# A nanobody against a DUF2019 protein

The target is a DUF2019 domain-containing protein from Micrococcaceae.

Target sequence: MTLNTEEIRERYRKLALEWDASKDDPKKANRAFKKHHSFYKEIRNLESGRIAIELLREDPAPVVRLLAATHCLPFDPGPSEKVLTELEGGVGTYAVDAKYTLINFRSGTLNLDW

Starting nanobody, numbered sequentially along the chain: QVQLQESGGGLVQPGGSLRLSCAASGSLSYMVEMGWYRQTPGNQRELVATITFMGLSYYADSLKGRFTISRENAENTVYLQMNSLKPEDTAIYYCKYVQLVGGGDLETYWGQGTQVTVSS

Co-folded model of the target and the binder:
Amino acid sequence: MTLNTEEIRERYRKLALEWDASKDDPKKANRAFKKHHSFYKEIRNLESGRIAIELLREDPAPVVRLLAATHCLPFDPGPSEKVLTELEGGVGTYAVDAKYTLINFRSGTLNLDW
Amino acid sequence: QVQLQESGGGLVQPGGSLRLSCAASGSLSYMVEMGWYRQTPGNQRELVATITFMGLSYYADSLKGRFTISRENAENTVYLQMNSLKPEDTAIYYCKYVQLVGGGDLETYWGQGTQVTVSS
């Protein structure tokens, strides 16, 4: 394994923030989101990856909390739903995404394998 | 300005299928959600299905299982696959597009509508 938990946390966080910063350019936003998702898929089956994502549910940045909580739903749903519920209750960009993440998870239609 | 191009409506027999598409173009920014509403005469528009940037979907409860919304990768196009159509699905179907603009404001755009008619 070439990346430890801290390196995974750093890269996951960096890619999430790149997506967050790309909102003024739809093509850039699509590329950034796909890069983040690809990295999540690389590390989600590693214990160090799962630990890194769990820790990121408490990150100061809302975009990082959104993505980390979404990605932890399959294996740690209780705390992850709390984070998403808090984001849904807030104002701004990610409340809608948090709302539909919860809806899709609770109905069994959340797809993270794309 | 954002332009929405809808297509795929028409006349179909009960039990049939149609696929609607809606493509957004113009001065696009971050898409928050995009989807379909429908309207019959004398009634308000009602939600059919919506999908977010992240690919998360939501359906009106009465339509779940017969209709599927999807989003083309790296495109600002959504599709509504409508199967097992019934006469009560007859309506004008409107594309809705919501984007985030400067200052955190949302802008909502509607398509011109495409007629779906389900009859013998």

All structures and binding effects here are computed, not measured.

## CDR1, CDR2 and the target helices

What happens if binder Leu28, which grazes target Pro26, and binder Thr50, which rests against target Tyr100, both become Tyr? Predicted binding is greatly reduced. The variant has no reliable pose, so contacts cannot show which substitution is responsible.

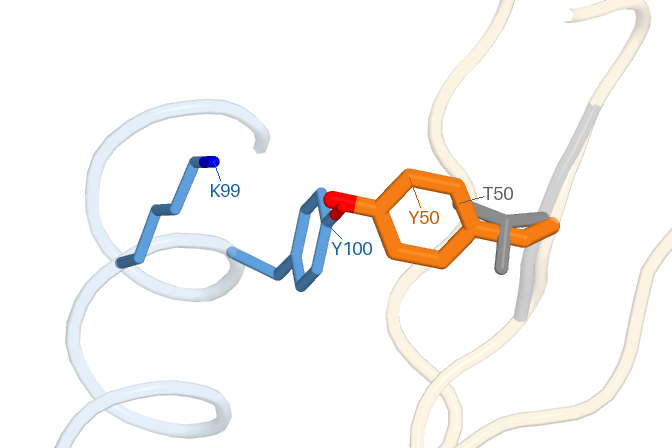
Thr50 to Tyr, overlaid on the earlier pose near target Lys99 and Tyr100, with the old side chain gray, the new one orange and target residues blue. Throughout, dashed lines are the polar contacts of just the one model drawn; only those that persist from model to model count as bonds in the text.

Binder Ser57 hydrogen-bonds through its backbone to target Asn104, and Tyr58 lies against target Tyr100 and Ile103. What if both become Ala? The modelled interaction gets weaker, and the pose is uncertain. Alanine can still make backbone bonds, so the missing ring is the likelier cause.

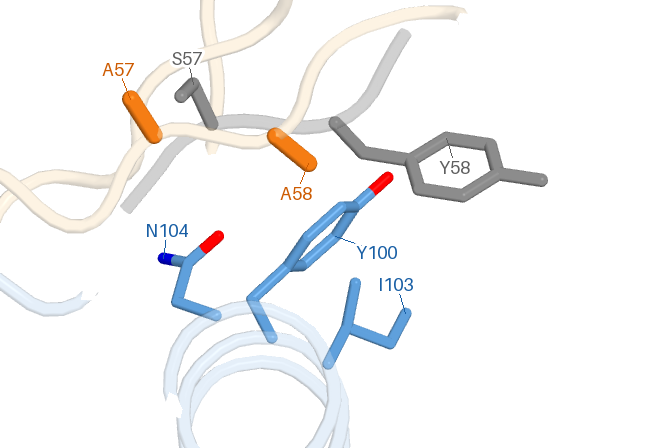
Ser57 to Ala and Tyr58 to Ala, with target Tyr100, Ile103 and Asn104.

How about Tyr30 to His with Thr52 to Ile? The tyrosine touches target Trp19 and Lys23, sharing a backbone hydrogen bond with the latter, while the threonine meets target Tyr100. Predicted binding is sharply reduced, with no dependable structure to explain why.

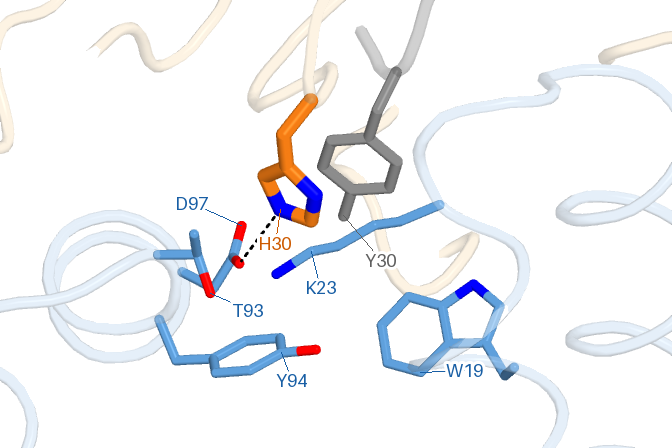
Tyr30 to His, with target Trp19, Lys23 and Asp97.

Binder Ser29 brushes target Lys23 and Pro26, while Phe53 sits among target Trp19, Ala29, Asn30 and Phe33. What follows from Ser29 to Ala with Phe53 to Ile? The modelled interaction gets much weaker, and no clear pose emerges. Isoleucine may be a poor substitute for a flat ring among aromatic neighbours, though its effect is not isolated.

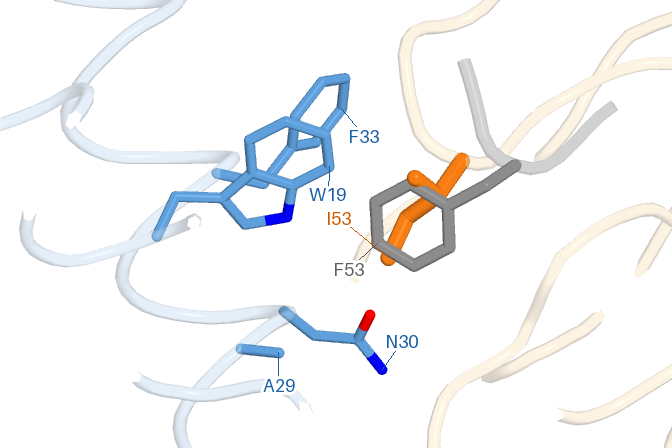
Phe53 to Ile, with target Trp19, Ala29, Asn30 and Phe33.

What about Glu33 to Gly with Leu56 to Phe? The glutamate hardly reaches target Tyr100; the leucine contacts target Tyr100, Thr101 and Asn104. Predicted binding is reduced, leaving the starting design as the baseline. The pose is unresolved, but crowding by the ring or flexibility from glycine could contribute.

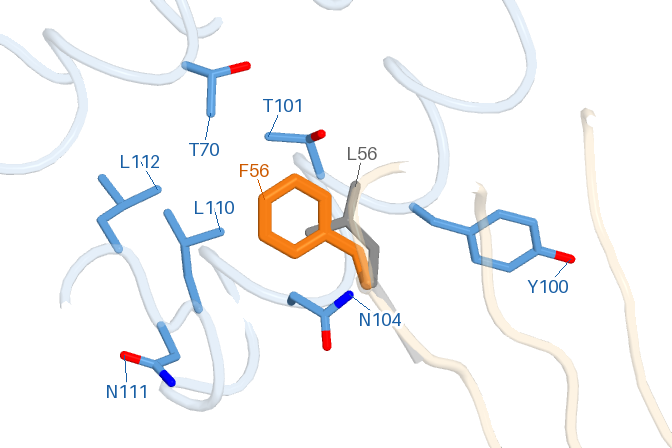
Leu56 to Phe, with target Tyr100, Thr101, Asn104 and Leu110.

Suppose that same Leu56 becomes Asn, while Leu28, at the edge of target Pro26, becomes Tyr. Which way does it go? Predicted binding is improved, and both substitutions enter the baseline. Tyr28 now presses against target Pro26. Asn56 still touches target Tyr100 and Asn104 and hydrogen-bonds to target Thr101, suggesting that an amide suits this partly polar site, although either substitution could supply the gain.

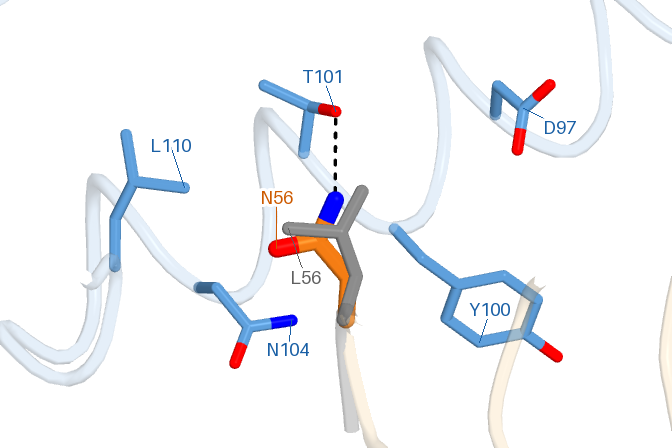
Leu56 to Asn, with target Tyr100, Thr101 and Asn104.

What does Tyr58 to Asn do alone, replacing the ring beside target Tyr100 and Ile103? The modelled interaction gets far weaker. No trustworthy pose remains, probably because a short polar side chain cannot cover those hydrophobic surfaces.

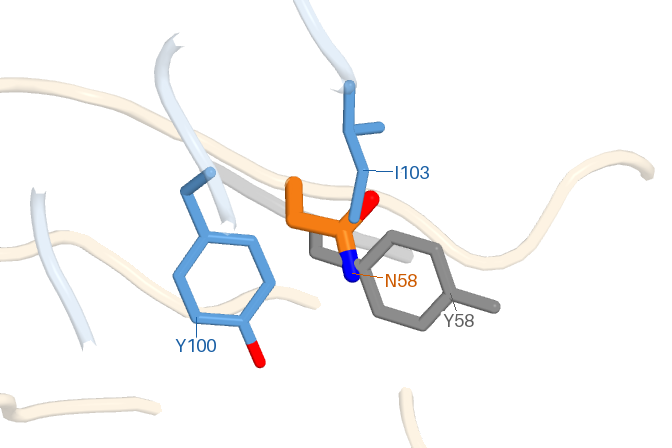
Tyr58 to Asn, with target Tyr100 and Ile103.

Binder Met54 nestles among target Trp19, Phe33, Leu66 and Asp97, and Asn56 bonds to target Thr101. How does Met54 to Phe with Asn56 to Arg fare? Predicted binding is greatly reduced, and the nanobody cannot be placed reliably. Either the rigid ring or the long charged chain may fit poorly.

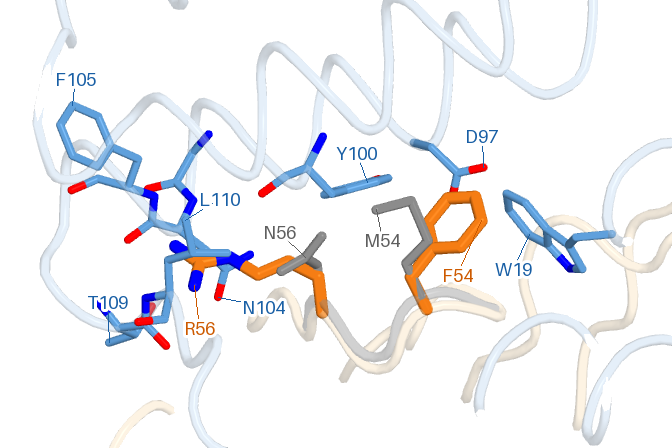
Met54 to Phe and Asn56 to Arg, overlaid on the earlier pose near target Trp19, Asp97, Tyr100 and Asn104.

And Thr50 to Phe, at the contact with target Tyr100? The modelled interaction gets stronger, so Phe50 joins the baseline. It meets the same target residue, presumably with a broader nonpolar face. The earlier Tyr50 variant may have suffered from its extra hydroxyl, though it also differs at binder position 56.

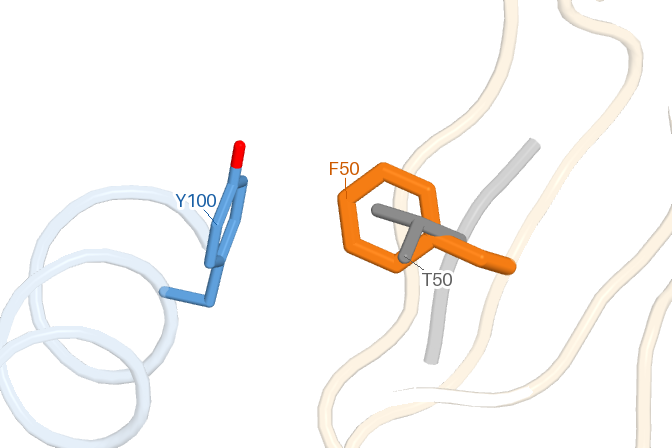
Thr50 to Phe, with target Tyr100.

## CDR3 and CDR1 around target Lys23

Binder Leu100 leans on target Thr93, while Leu106 has no consistent partner. What comes of Leu100 to Glu with Leu106 to Phe? Predicted binding is improved, and both are carried forward. Glu100 forms a salt bridge with target Lys23 and a hydrogen bond to the backbone of target Thr93. Phe106 covers target Gly92, Thr93 and Val96. Charge pairing and added packing may both help.

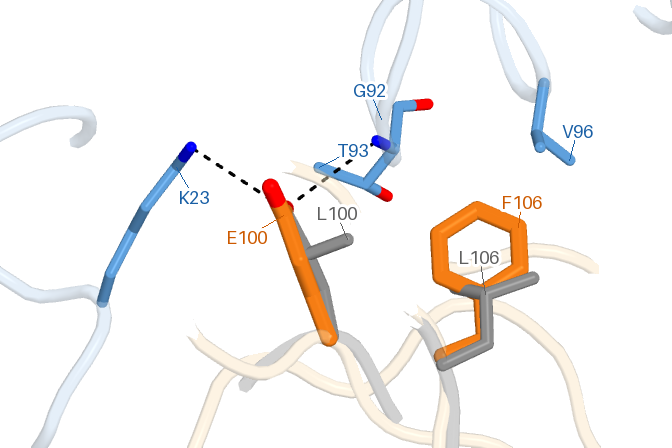
Leu100 to Glu and Leu106 to Phe, with target Lys23, Gly92, Thr93 and Val96.

What if that salt-bridging Glu100 becomes Lys, and Ser29, still skimming target Lys23 and Pro26, becomes Phe? The modelled interaction gets much weaker, with no settled pose. Repulsion from target Lys23 is plausible, but the bulk of Phe29 could also matter.

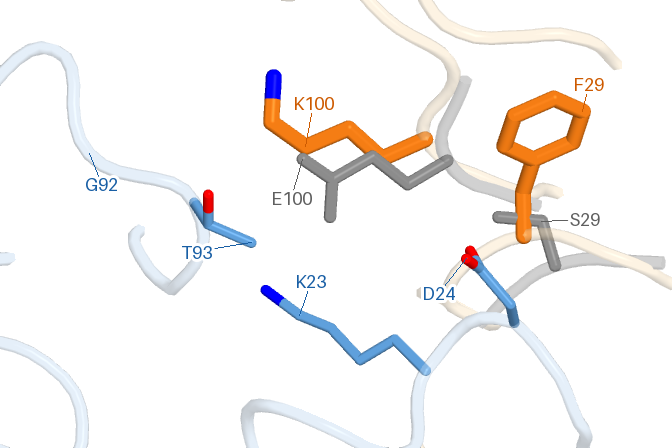
Glu100 to Lys and Ser29 to Phe, with target Lys23, Asp24 and Thr93.

## CDR2 along target Tyr100 and Asn104

Binder Asn56 touches target Tyr100 and Asn104 and bonds to target Thr101. What does Asn56 to Phe do by itself? Predicted binding is severely reduced, and the pose is in doubt. Phenylalanine cannot make that side-chain hydrogen bond and may be too large here.

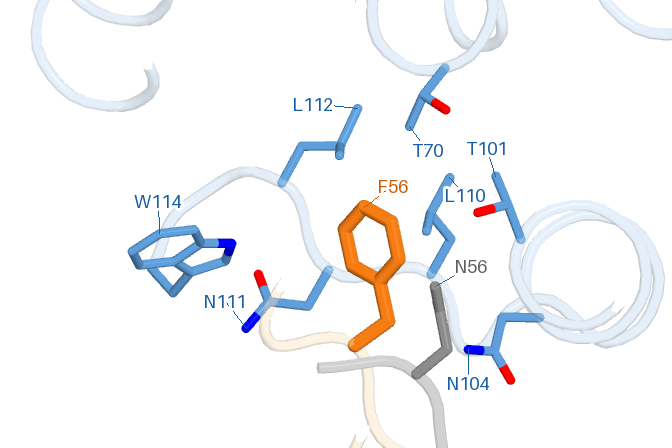
Asn56 to Phe, with target Thr101, Asn104 and Leu110.

How about Phe50 to Gln, against target Tyr100, together with Ser57 to Leu, at the backbone bond to target Asn104? The modelled interaction gets far weaker. Yet Gln50 touches and hydrogen-bonds to target Tyr100, and Leu57 keeps the backbone bond. Losing the aromatic face may outweigh the new bond; binder Met54 and Asn56 also lose packing against target Thr70 and Asn104, respectively.

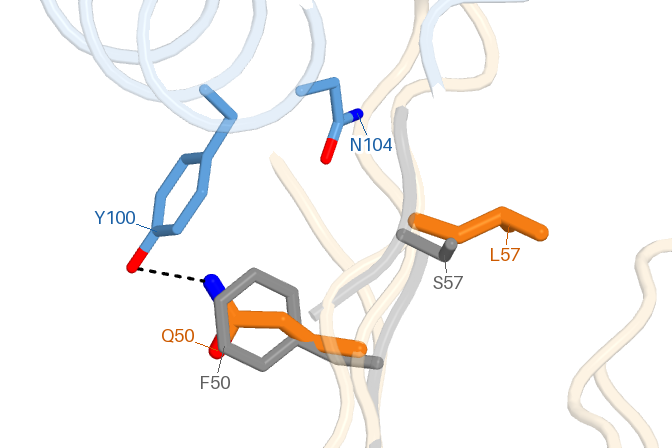
Phe50 to Gln and Ser57 to Leu, with target Tyr100 and Asn104.

## The target loops at Lys23 and Gly92

Binder Tyr30 now touches target Lys23 and Thr93 and retains its backbone bond to the lysine, while Ser57 bonds to target Asn104. What if both become Thr? Predicted binding is improved, and this variant becomes the baseline. Both backbone bonds persist, and Thr30 adds a side-chain hydrogen bond to the backbone of target Lys23. Binder Val32 and Glu100 gain contact with target Thr93 and Gly92, respectively, so the pair may allow a closer fit.

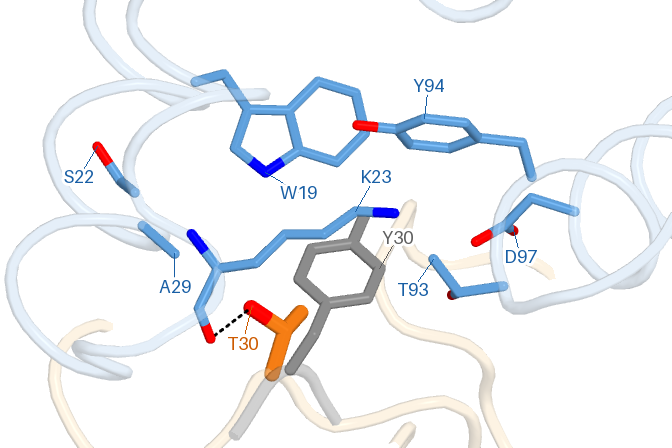
Tyr30 to Thr, with target Trp19, Lys23 and Thr93.

Binder Ser29 only brushes target Lys23, Asp24 and Pro26. What does Ser29 to Pro do? The modelled interaction gets much weaker. Proline makes the same faint contacts, but Glu100 loses its salt bridge to target Lys23, and Asn56 its packing against target Asn104. Proline's constrained backbone may reshape the loop and shift the wider interface.

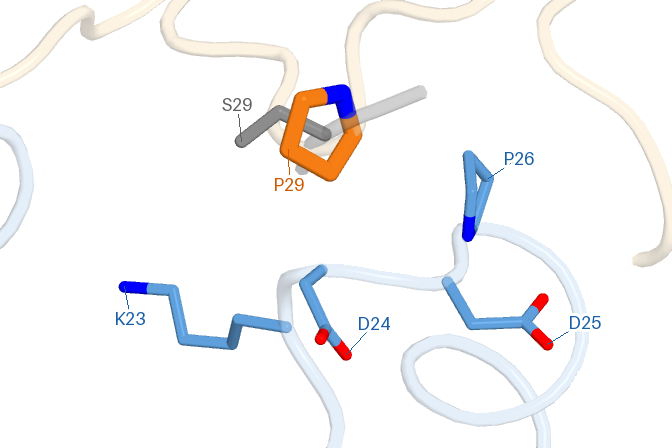
Ser29 to Pro, with target Lys23, Asp24 and Pro26.

What of Tyr28 to Pro with Phe106 to Val? In this baseline the tyrosine lightly touches target Asp24 and Pro26, and the phenylalanine lies on target Gly92 and Val96. Predicted binding is reduced. Pro28 just reaches target Pro26 and Val106 merely grazes target Thr93, suggesting that valine is too short, though proline may share the cost.

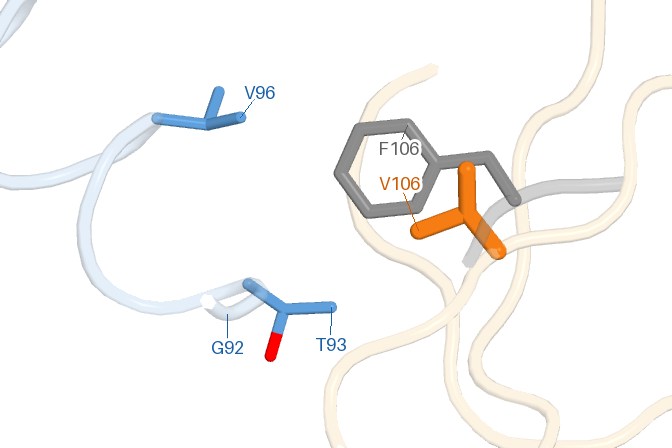
Phe106 to Val, with target Gly92, Thr93 and Val96.

Binder Thr30 bonds to the backbone of target Lys23, while Glu100 pairs with that lysine's charge and contacts target Gly92 and Thr93. Where does Thr30 to Glu with Glu100 to Asp lead? Predicted binding is essentially unchanged, and the baseline stays. Asp100 hydrogen-bonds to target Thr93 but lacks the salt bridge. Glu30 now supplies it and also bonds to target Trp19, so gains and losses may cancel.

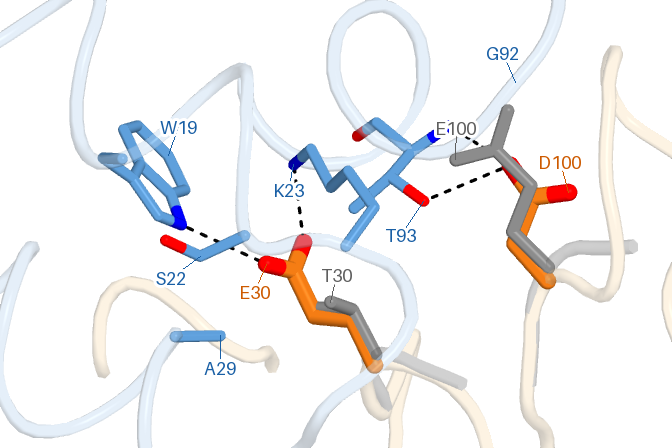
Thr30 to Glu and Glu100 to Asp, with target Trp19, Lys23 and Thr93.

## The whole interface

The best design carries Leu28 to Tyr, Tyr30 to Thr, Thr50 to Phe, Leu56 to Asn, Ser57 to Thr, Leu100 to Glu and Leu106 to Phe. Its predicted binding is greatly improved over the start, and its interface is modelled with confidence.

Final sequence: QVQLQESGGGLVQPGGSLRLSCAASGSYSTMVEMGWYRQTPGNQRELVAFITFMGNTYYADSLKGRFTISRENAENTVYLQMNSLKPEDTAIYYCKYVQEVGGGDFETYWGQGTQVTVSS

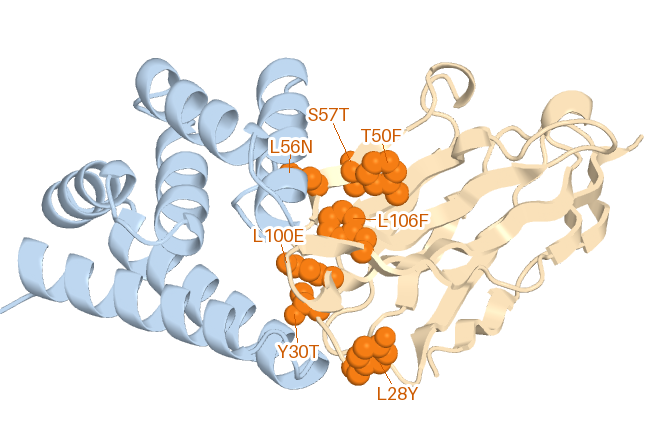
The final complex, with the target pale blue, the binder pale orange and side chains that differ from the start as orange spheres.

What, then, does this target want? In CDR2, the predictions favor aromatic Phe50 and Tyr58 against target Tyr100, and hydrophobic Phe53 and Met54 against target Trp19 and Phe33. Small polar side chains complete the fit: Thr52 bonds to target Asp97, and Asn56 to target Asp97 and Thr101. Binder position 57 holds target Asn104 through its backbone.

In the other loops, they favor a backbone bond from binder position 30 to target Lys23, an acidic side chain such as Glu100 within reach of that lysine, and a large nonpolar residue such as Phe106 over target Gly92 and Val96.

The clearest things to avoid in the binder are Pro29, Phe56 and Asn58, each of which sharply reduces predicted binding on its own. The predictions also disfavor Tyr or Gln at 50, Ile at 53, Phe at 54, Arg at 56, Lys at 100 and Val at 106, though that evidence comes only from paired substitutions.